# Tuning an antibody interface against a TusA family sulfurtransferase

Target, a sulfurtransferase TusA family protein: MSHADWEDVVDSPEELDDETAESLLEGAAAVQDMTGEVCPYPQIEAKKAIQRLESGDLLVQETDHVPSTENVPKSVEGEAEAQVWRSGDGLYRIFLRKA

Starting antibody Fv, numbered sequentially along each chain: VH: EVQLVESGAEVKKPGSSVKVSCKASGGTLSGAHISWVRQAPGQGLEWMGRIFTGSGRTRYAQKFQGRVTITADESTSTAYMELSSLRSEDTAVYYCARQETTGFVTYLDYWGQGTTVTVSS VL: QSALTQPASVSGSLGQSVTISCTGTSSAVRRYNAVSWYQQHPGKAPNLMIYDTNRPSGVSNRFSGSKSGNTASLTISGLQAEDEADYYCSSLTVSAHIVFGGGTKLTVL

Predicted structure:
């Protein structure tokens, strides 16, 4: 079991263990470093990026802005499914799977 | 237009440390991502790490983890890179550069002039 | 070994076109993440030439960038003597680290 599929993360982002999150990250189709950015820029960039992706693609945003962990998923609701990983030391990754 | 001005050349002995400064001129480093890149004589470019000046959060290349410390002082618009336990293979030109992200690309749009660090016994 | 592979050298004649490739390994280049390109003359700092397909202000339209699969390309048309330099590609990894290709020396004949 070298990589976790999206389906292995079915219940809750807050329960995502580090090993599963790191495996998902390896399979990401795109990454965005949004550390230091605040609303609304991360939401704008996430929406633009999701529009470019194909169904099933995984986008990962890294952020240190806690409100983004709720606001970015909301901004793409209906277009992507979201999971959040607290990767440590005030850092978060928002996993966005294009529907 | 922002310019990045680095401190002057250094000659160091093995086992010592060096601290290179990078000061914004004609602008500020407030809320900036500043990367450090080195280039040994006749070699390519090698990313060492970066700092987000707003929070002081850093990220280091694996090769330099434990030897490099990047800091910033927003009040003076200056970033610093300190490399410890110097060896002869650390002889290089050290650049600072401003890091930006647009869409799916991350790039270094403004570069300092480079600081030559020579490590010799 | 660099995660981004460039040819060590390329050459072209004045007025012709040359293309420099940058090929990523699976972990270094994501399907949608793009590269940036830098020109470096001897003794000088690198200079940003292209990010993805965009040119910074002041960069000649003779320089263009493209990407197909895991390979990005820098094309320089109408070669001039001052184009003789080292060229580097760069990308962001999944760990948000920056990596550079090994560099390509362009010789203008």
């Amino acid at each position: 079991m070298s990589h976790a599929d999206w389906e292995d993360v079915v219940d809750s982002p807050e329960e995502l263990d580090d090993e599963t999150a790191e495996s998902l990250l390896e399979g990401a189709a795109a990454v965005q470093d949004m550390t230091g950015e605040v609303c609304p820029y991360p939401q704008i960039e996430a929406k633009k990026a999701i529009q470019r992706l194909e169904s099933g693609d995984l986008l990962v945003q890294e952020t240190d802005h806690v409100p983004s962990t709720e606001n970015v998923p909301k901004s793409v609701e209906g277009e992507a499914e979201a999971q959040v990983w607290r990767s440590g030391d005030g850092l978060y990754r928002i996993f966005l799977r294009k529907a | 237009e922002v310019q990045l001005v680095e401190s002057g050349a250094e000659v160091k002995k093995p086992g010592s440390s060096v601290k290179v400064s990078c000061k914004a001129s004609g602008g500020t480093l407030s809320g900036a991502h500043i990367s450090w890149v080195r280039q040994a004589p006749g070699q390519g470019l090698e990313w060492m790490g970066r700092i987000f000046t707003g929070s002081g959060r850093t990220r280091y290349a694996q090769k330099f983890q434990g030897r490099v410390t990047i800091t910033a002082d927003e009040s003076t618009s200056t970033a610093y890179m300190e490399l410890s336990s110097l060896r002869s293979e650390d002889t290089a030109v050290y650049y600072c550069a401003r890091q930006e992200t647009t869409g799916f690309v991350t790039y270094l749009d403004y570069w300092g002039q480079g600081t030559t660090v020579t490590v010799s016994s | 070994q660099s995660a981004l592979t460039q040819p060590a050298s390329v050459s072209g004649s004045l007025g012709q076109s040359v293309t420099i490739s940058c090929t990523g390994t699976s972990s270094a280049v994501r399907r949608y993440n793009a590269v940036s390109w830098y020109q470096q003359h001897p003794g000088k700092a690198p200079n940003l030439m292209i990010y993805d397909t965009n040119r910074p202000s002041g960069v000649s339209n003779r320089f263009s960038g493209s990407k197909s699969g895991n390979t990005a390309s820098l094309t320089i048309s109408g070669l001039q003597a001052e184009d003789e330099a080292d060229y580097y590609c760069s990308s962001l990894t999944v760990s948000a680290h920056i990596v550079f290709g090994g560099g390509t020396k362009l010789t203008v004949l």

Every structure described here, and every gain, loss or lack of change in binding, was a computational estimate rather than a measurement.

## CDR-H3 and the light-chain loops

What H:Gly103→Met produced in the heavy chain (H:) was essentially unaltered predicted binding. The glycine had only grazed target Gln32, Glu45 and Arg52. Methionine made backbone hydrogen bonds to Gln32 and Glu45 and lay against target Lys48, Ala49 and Arg52, but these extra contacts brought no evident benefit. The starting design remained the incumbent, the best design so far and the parent of the next mutant.

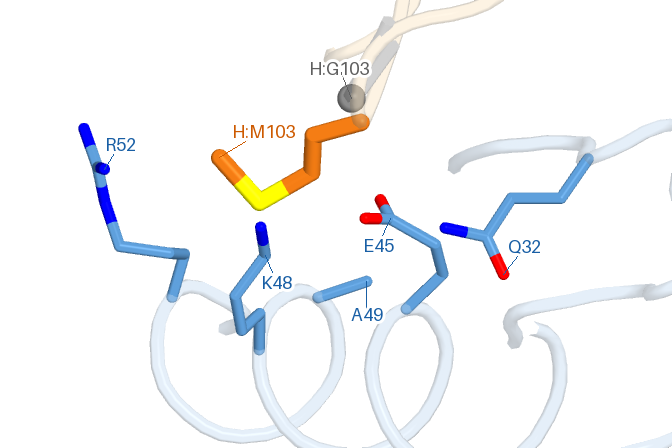
H:Gly103→Met, with the old residue in gray, the new one in orange, and target Gln32, Glu45, Lys48, Ala49 and Arg52 in blue. These views use one predicted model apiece and draw its polar contacts as dashes; some don't hold up in repeat predictions, and the text doesn't count them.

All told, the light-chain (L:) mutant L:Arg31→Ala/L:Val94→Trp was predicted to bind more weakly. Alanine gave up a salt bridge to target Asp57 and a backbone hydrogen bond to Ala29, while neighboring L:Tyr32 lost its bond to the target's Glu54 backbone. Tryptophan kept contact with target Leu25 but traded Val31 for Glu26. The lost polar bonds offered a plausible cause, although the bulky ring may have contributed.

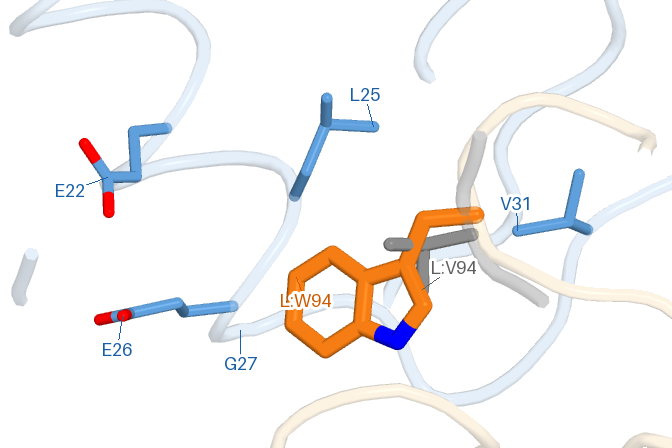
L:Val94→Trp beside target Leu25, Glu26 and Val31.

## CDR-H2 and the third loop of each chain

Swapping in H:Phe52→His/L:Ala96→Leu gave a stronger predicted binder, which became the incumbent. Histidine rested on target Gly36, as phenylalanine had. Leucine reached target Val31, Asp33 and Glu62, where alanine had made hardly any contact. L:Leu92 also settled against Val31, and L:Arg30 against target Ala28. Better filling of the space over the target's strands seemed the likely reason, but neither mutation was tested alone.

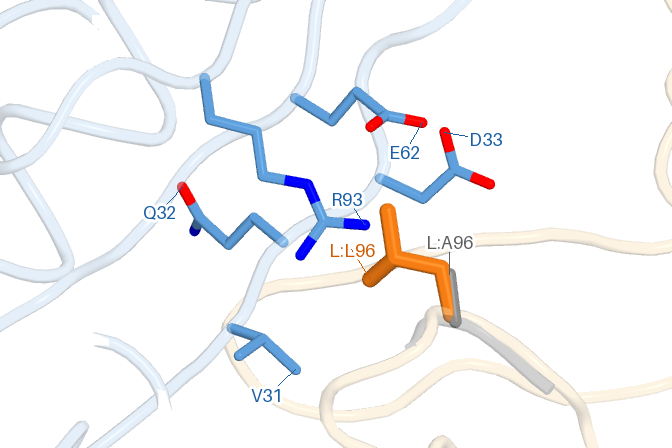
L:Ala96→Leu beside target Val31, Asp33 and Glu62.

With H:His52→Tyr/H:Phe104→Arg, the modelled hold on the target was about unchanged, and the incumbent stayed. Tyrosine kept the contact with target Gly36. Arginine gave up phenylalanine's packing against target Ala30, Ala49, Arg52 and Leu53, and brought a like charge near Arg52. Elsewhere, L:Tyr32 shifted toward Ala49 and Arg52, H:His33 gained a hydrogen bond to target Thr35, and H:Gly103 lost one to Glu45. The contacts did not clearly explain why so much change cost so little.

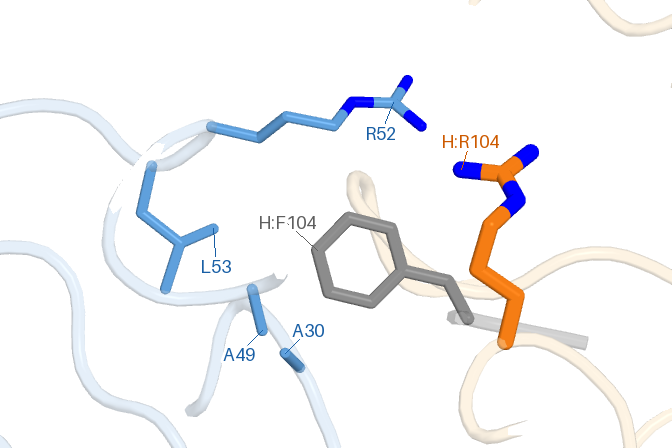
H:Phe104→Arg beside target Ala30, Ala49, Arg52 and Leu53.

What H:His52→Tyr produced alone was predicted binding much like the incumbent's, so it was not kept. Tyrosine still lay on target Gly36 and added a hydrogen bond to its backbone, while L:Leu92 lost contact with target Val31. This suggested that tyrosine had not been masking a large penalty from arginine in the previous mutant.

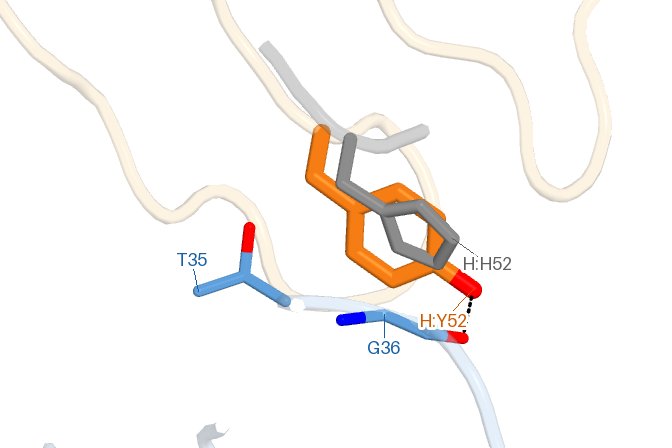
H:His52→Tyr beside target Thr35 and Gly36.

All told, the H:Thr101→Asn/L:Val94→Leu mutant was computed to bind more strongly, and both mutations were carried forward. Asparagine preserved a backbone hydrogen bond to target Tyr41 but lost threonine's packing against Met34. Leucine touched target Leu25 where valine had touched Val31. The longer aliphatic chain may have suited that helical residue, though the contacts did not settle which mutation helped.

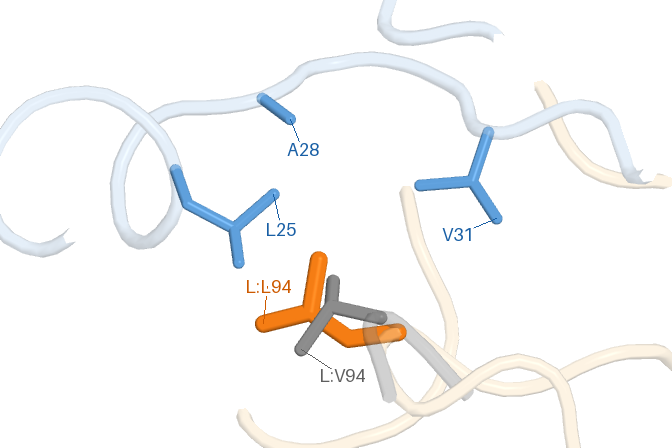
L:Val94→Leu beside target Leu25, Ala28 and Val31.

## Around the target's Glu45 helix and Val31 strand

Swapping in H:Gly103→Asp/L:Asn33→Arg left a far weaker predicted binder. Aspartate kept the backbone hydrogen bonds that the incumbent's glycine made to target Gln32 and Glu45. It added salt bridges to target Lys48 and Arg52, but sat near negatively charged Glu45. Arginine lost asparagine's bond to the target's Val31 backbone and found no stable partner, while L:Arg30 and L:Arg31 also lost contacts. Disruption of CDR-L1, charge repulsion or both may have outweighed the new salt bridges.

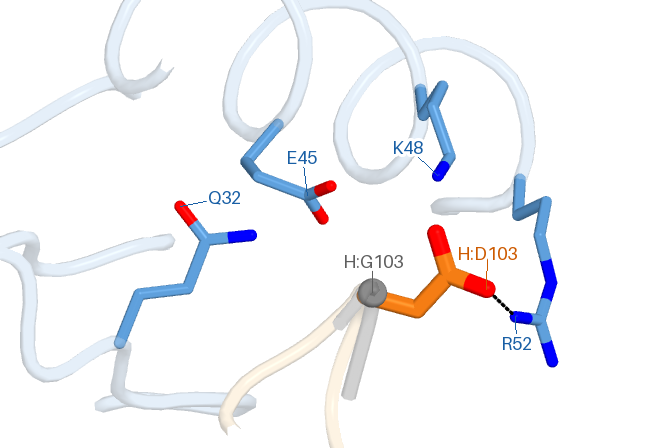
H:Gly103→Asp beside target Gln32, Glu45, Lys48 and Arg52.

With H:Gly103→Lys/L:Leu96→Lys, the predicted hold loosened drastically. The mutant could not be placed reliably on the target, so its contacts were unknown. Judging from the incumbent, one lysine may have approached positively charged target Lys48 and Arg52, while the other put a charge where leucine had packed against target Val31 and Glu62.

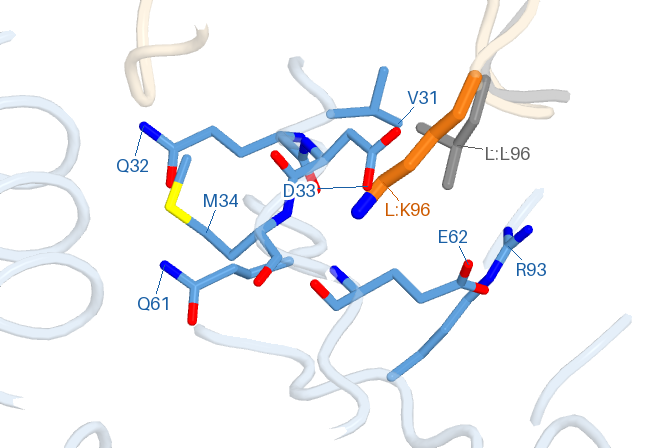
L:Leu96→Lys laid onto the incumbent's pose, beside target Val31, Asp33, Glu62 and Arg93.

## Around target Ala29, Asp57 and Asp64

What H:Thr102→Tyr/L:Tyr32→Ser produced was weaker predicted binding. Both residues at H:102 merely brushed the target. Serine retained the backbone bond and packing with target Ala29, but lost tyrosine's packing against Leu53 and Asp57 and its hydrogen bonds to Asp57 and the Glu54 backbone. Its shorter reach was the likelier cause, and renewed contact between H:Asn101 and target Met34 did not rescue the mutant.

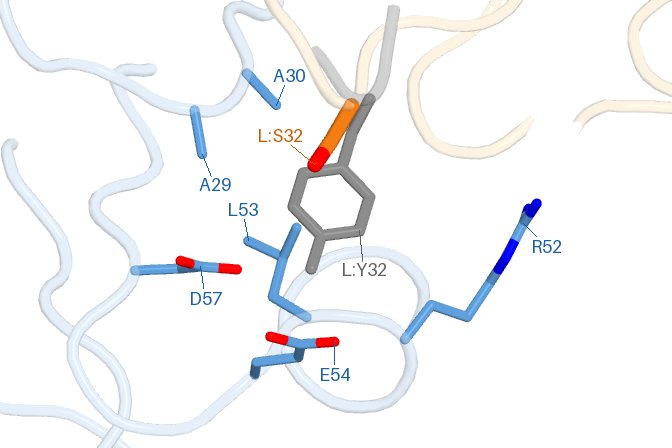
L:Tyr32→Ser beside target Ala29, Leu53, Glu54 and Asp57.

All told, the H:Arg57→Trp/H:Gly103→Arg mutant was expected to bind more weakly than the incumbent. Tryptophan still lay against target Asp64 and Leu91, but lost the Asp64 salt bridge, the bond to the Asp89 backbone and contact with Thr35. Arginine at H:103 lost the backbone bond to target Gln32 and approached the like charge of Arg52. H:His33 and L:Arg30 lost contacts too. Either mutation could have been responsible.

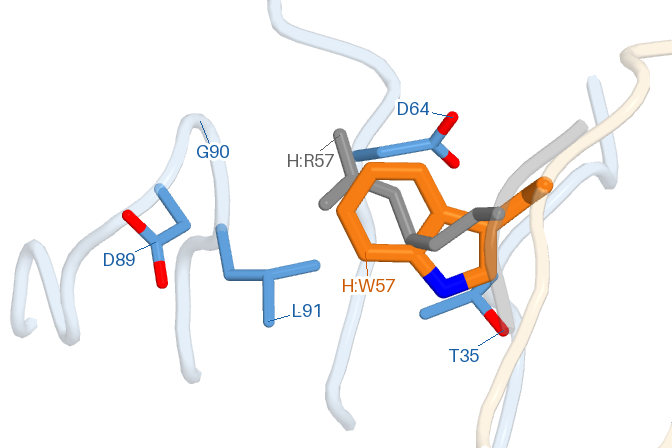
H:Arg57→Trp beside target Thr35, Asp64, Asp89 and Leu91.

Swapping in L:Tyr32→Val/L:Asn33→Ile yielded a weaker modelled binder. Valine, like serine, kept only the contacts with target Ala29, and isoleucine lost the bond to the Val31 backbone. L:Arg30 also let go of the target's Glu26 and Ala28 backbones, although H:Thr102 gained a bond to Lys48. Branched nonpolar side chains seemed poorly matched to a surface offering so many hydrogen-bond partners.

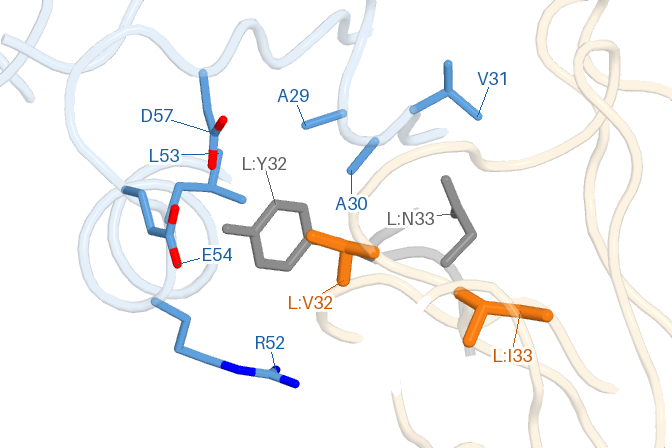
L:Tyr32→Val/L:Asn33→Ile beside target Ala29, Val31, Leu53, Glu54 and Asp57.

With H:Arg57→Tyr/L:Tyr32→Phe, the computed hold loosened. Tyrosine at H:57 touched target Thr35 and Asp64 but lacked arginine's salt bridge, its bond to Asp89 and its contact with Leu91. Phenylalanine kept target Ala29 and Leu53 but, having no hydroxyl, lost Glu54 and Asp57. Ring packing apparently could not replace polar bonds at one or both sites.

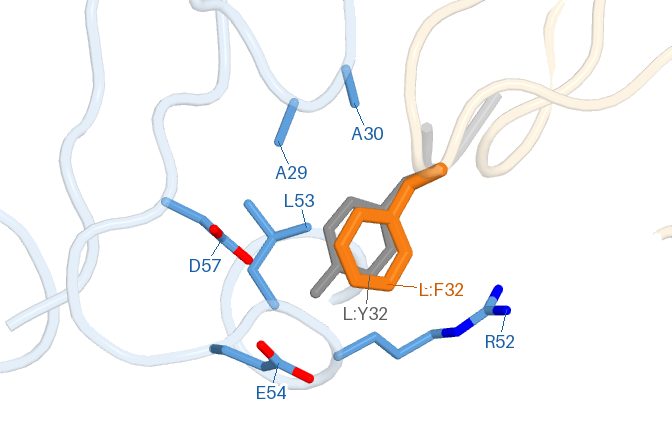
L:Tyr32→Phe beside target Ala29, Leu53, Glu54 and Asp57.

What L:Arg30→Gly produced was roughly unaltered predicted binding, and the incumbent was retained. Arginine had bonded to the backbones of target Glu26 and Ala28 and stretched along Ala28 to Val31. Glycine scarcely reached that segment, though L:Asn33 gained contact with target Ala30. A side chain that looked heavily engaged thus appeared dispensable, for reasons the contacts left unclear.

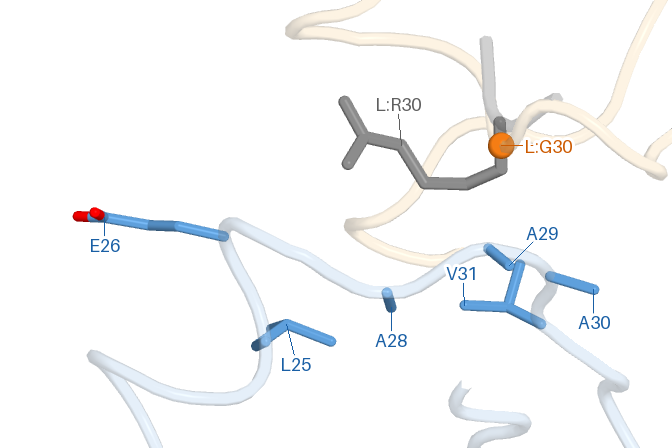
L:Arg30→Gly beside target Glu26, Ala28, Ala29, Ala30 and Val31.

All told, the H:Ser55→Asn mutant was predicted to bind more strongly and became the incumbent. Serine had only skimmed target Asp64, whereas the longer asparagine formed a hydrogen bond with it. L:Arg30 lost contact with target Val31. Because the mutation came alone, the gain belonged to it, probably through the extra bond to an acid already paired with H:Arg57.

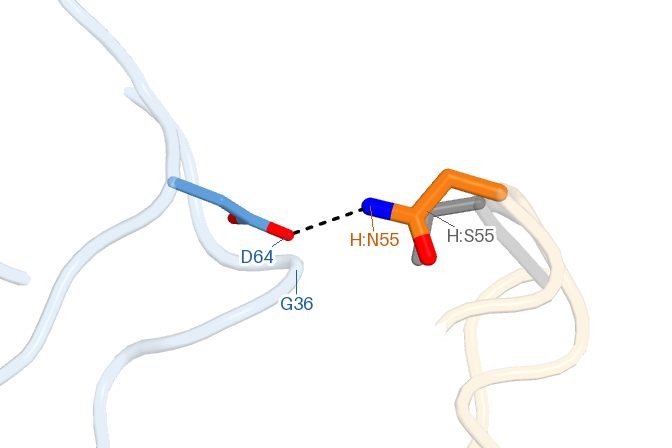
H:Ser55→Asn beside target Gly36 and Asp64.

Swapping in H:Gly103→Asp/L:Tyr32→Phe gave a weaker predicted binder than this new incumbent. Aspartate kept glycine's backbone bonds and paired with target Lys48, but again lay near Glu45. Phenylalanine again lost the bonds to target Glu54 and Asp57. Both were plausible costs, and their shares could not be separated.

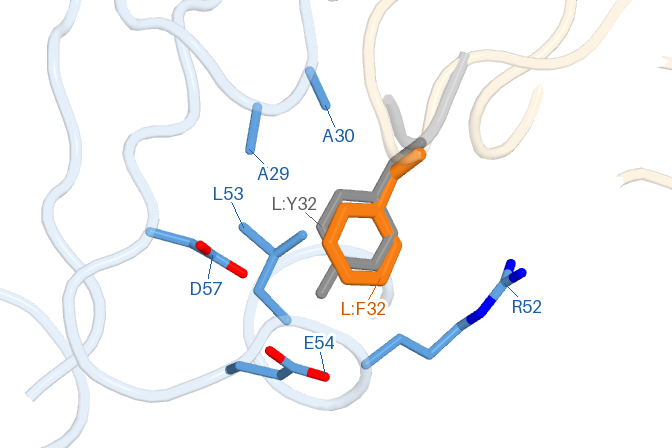
L:Tyr32→Phe with target Ala29, Arg52, Leu53, Glu54 and Asp57.

## The whole interface

The best design carried H:Phe52→His/H:Ser55→Asn/H:Thr101→Asn/L:Val94→Leu/L:Ala96→Leu. It was predicted to bind far more strongly than the starting antibody, through a confidently modelled interface.

Its sequence: VH: EVQLVESGAEVKKPGSSVKVSCKASGGTLSGAHISWVRQAPGQGLEWMGRIHTGNGRTRYAQKFQGRVTITADESTSTAYMELSSLRSEDTAVYYCARQENTGFVTYLDYWGQGTTVTVSS VL: QSALTQPASVSGSLGQSVTISCTGTSSAVRRYNAVSWYQQHPGKAPNLMIYDTNRPSGVSNRFSGSKSGNTASLTISGLQAEDEADYYCSSLTLSLHIVFGGGTKLTVL

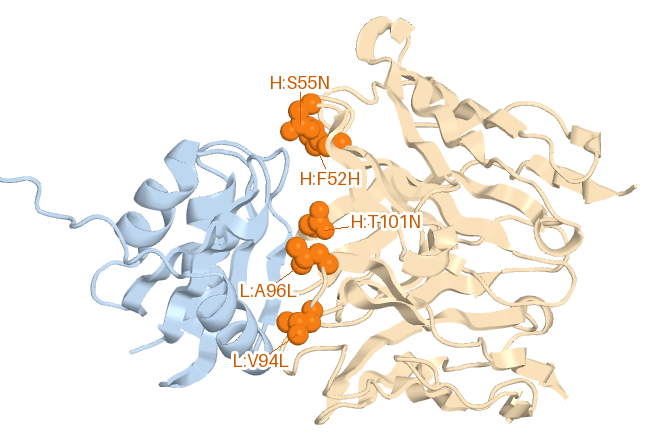
The final complex, with the target in pale blue, the binder in pale orange and the side chains that differ from the start as orange spheres.

The predictions favored positive charges and hydrogen-bond donors facing the target's acids: H:Arg57 and H:Asn55 at Asp64, and L:Arg31 and L:Tyr32 at Asp57. H:Arg50 and H:Arg59 served the target's Asp33 and Glu62 patch, and H:His33 bonded to Thr35, though these were never varied. The predictions also favored leucines at L:94 and L:96, against target Leu25 and Val31, and a small polar L:Asn33 at the Val31 backbone. H:101 and H:103 bonded through their backbones. There was latitude for histidine or tyrosine at H:52, glycine or methionine at H:103, arginine or glycine at L:30, and apparently phenylalanine or arginine at H:104.

The predictions disfavored charged residues at H:103 or L:96, aromatic rings at H:57 or L:94, and replacement of L:Arg31, L:Tyr32 or L:Asn33. All of these cautions came from double mutants. The most consistent were to keep tyrosine, with its hydroxyl, at L:32 and to leave H:103 uncharged.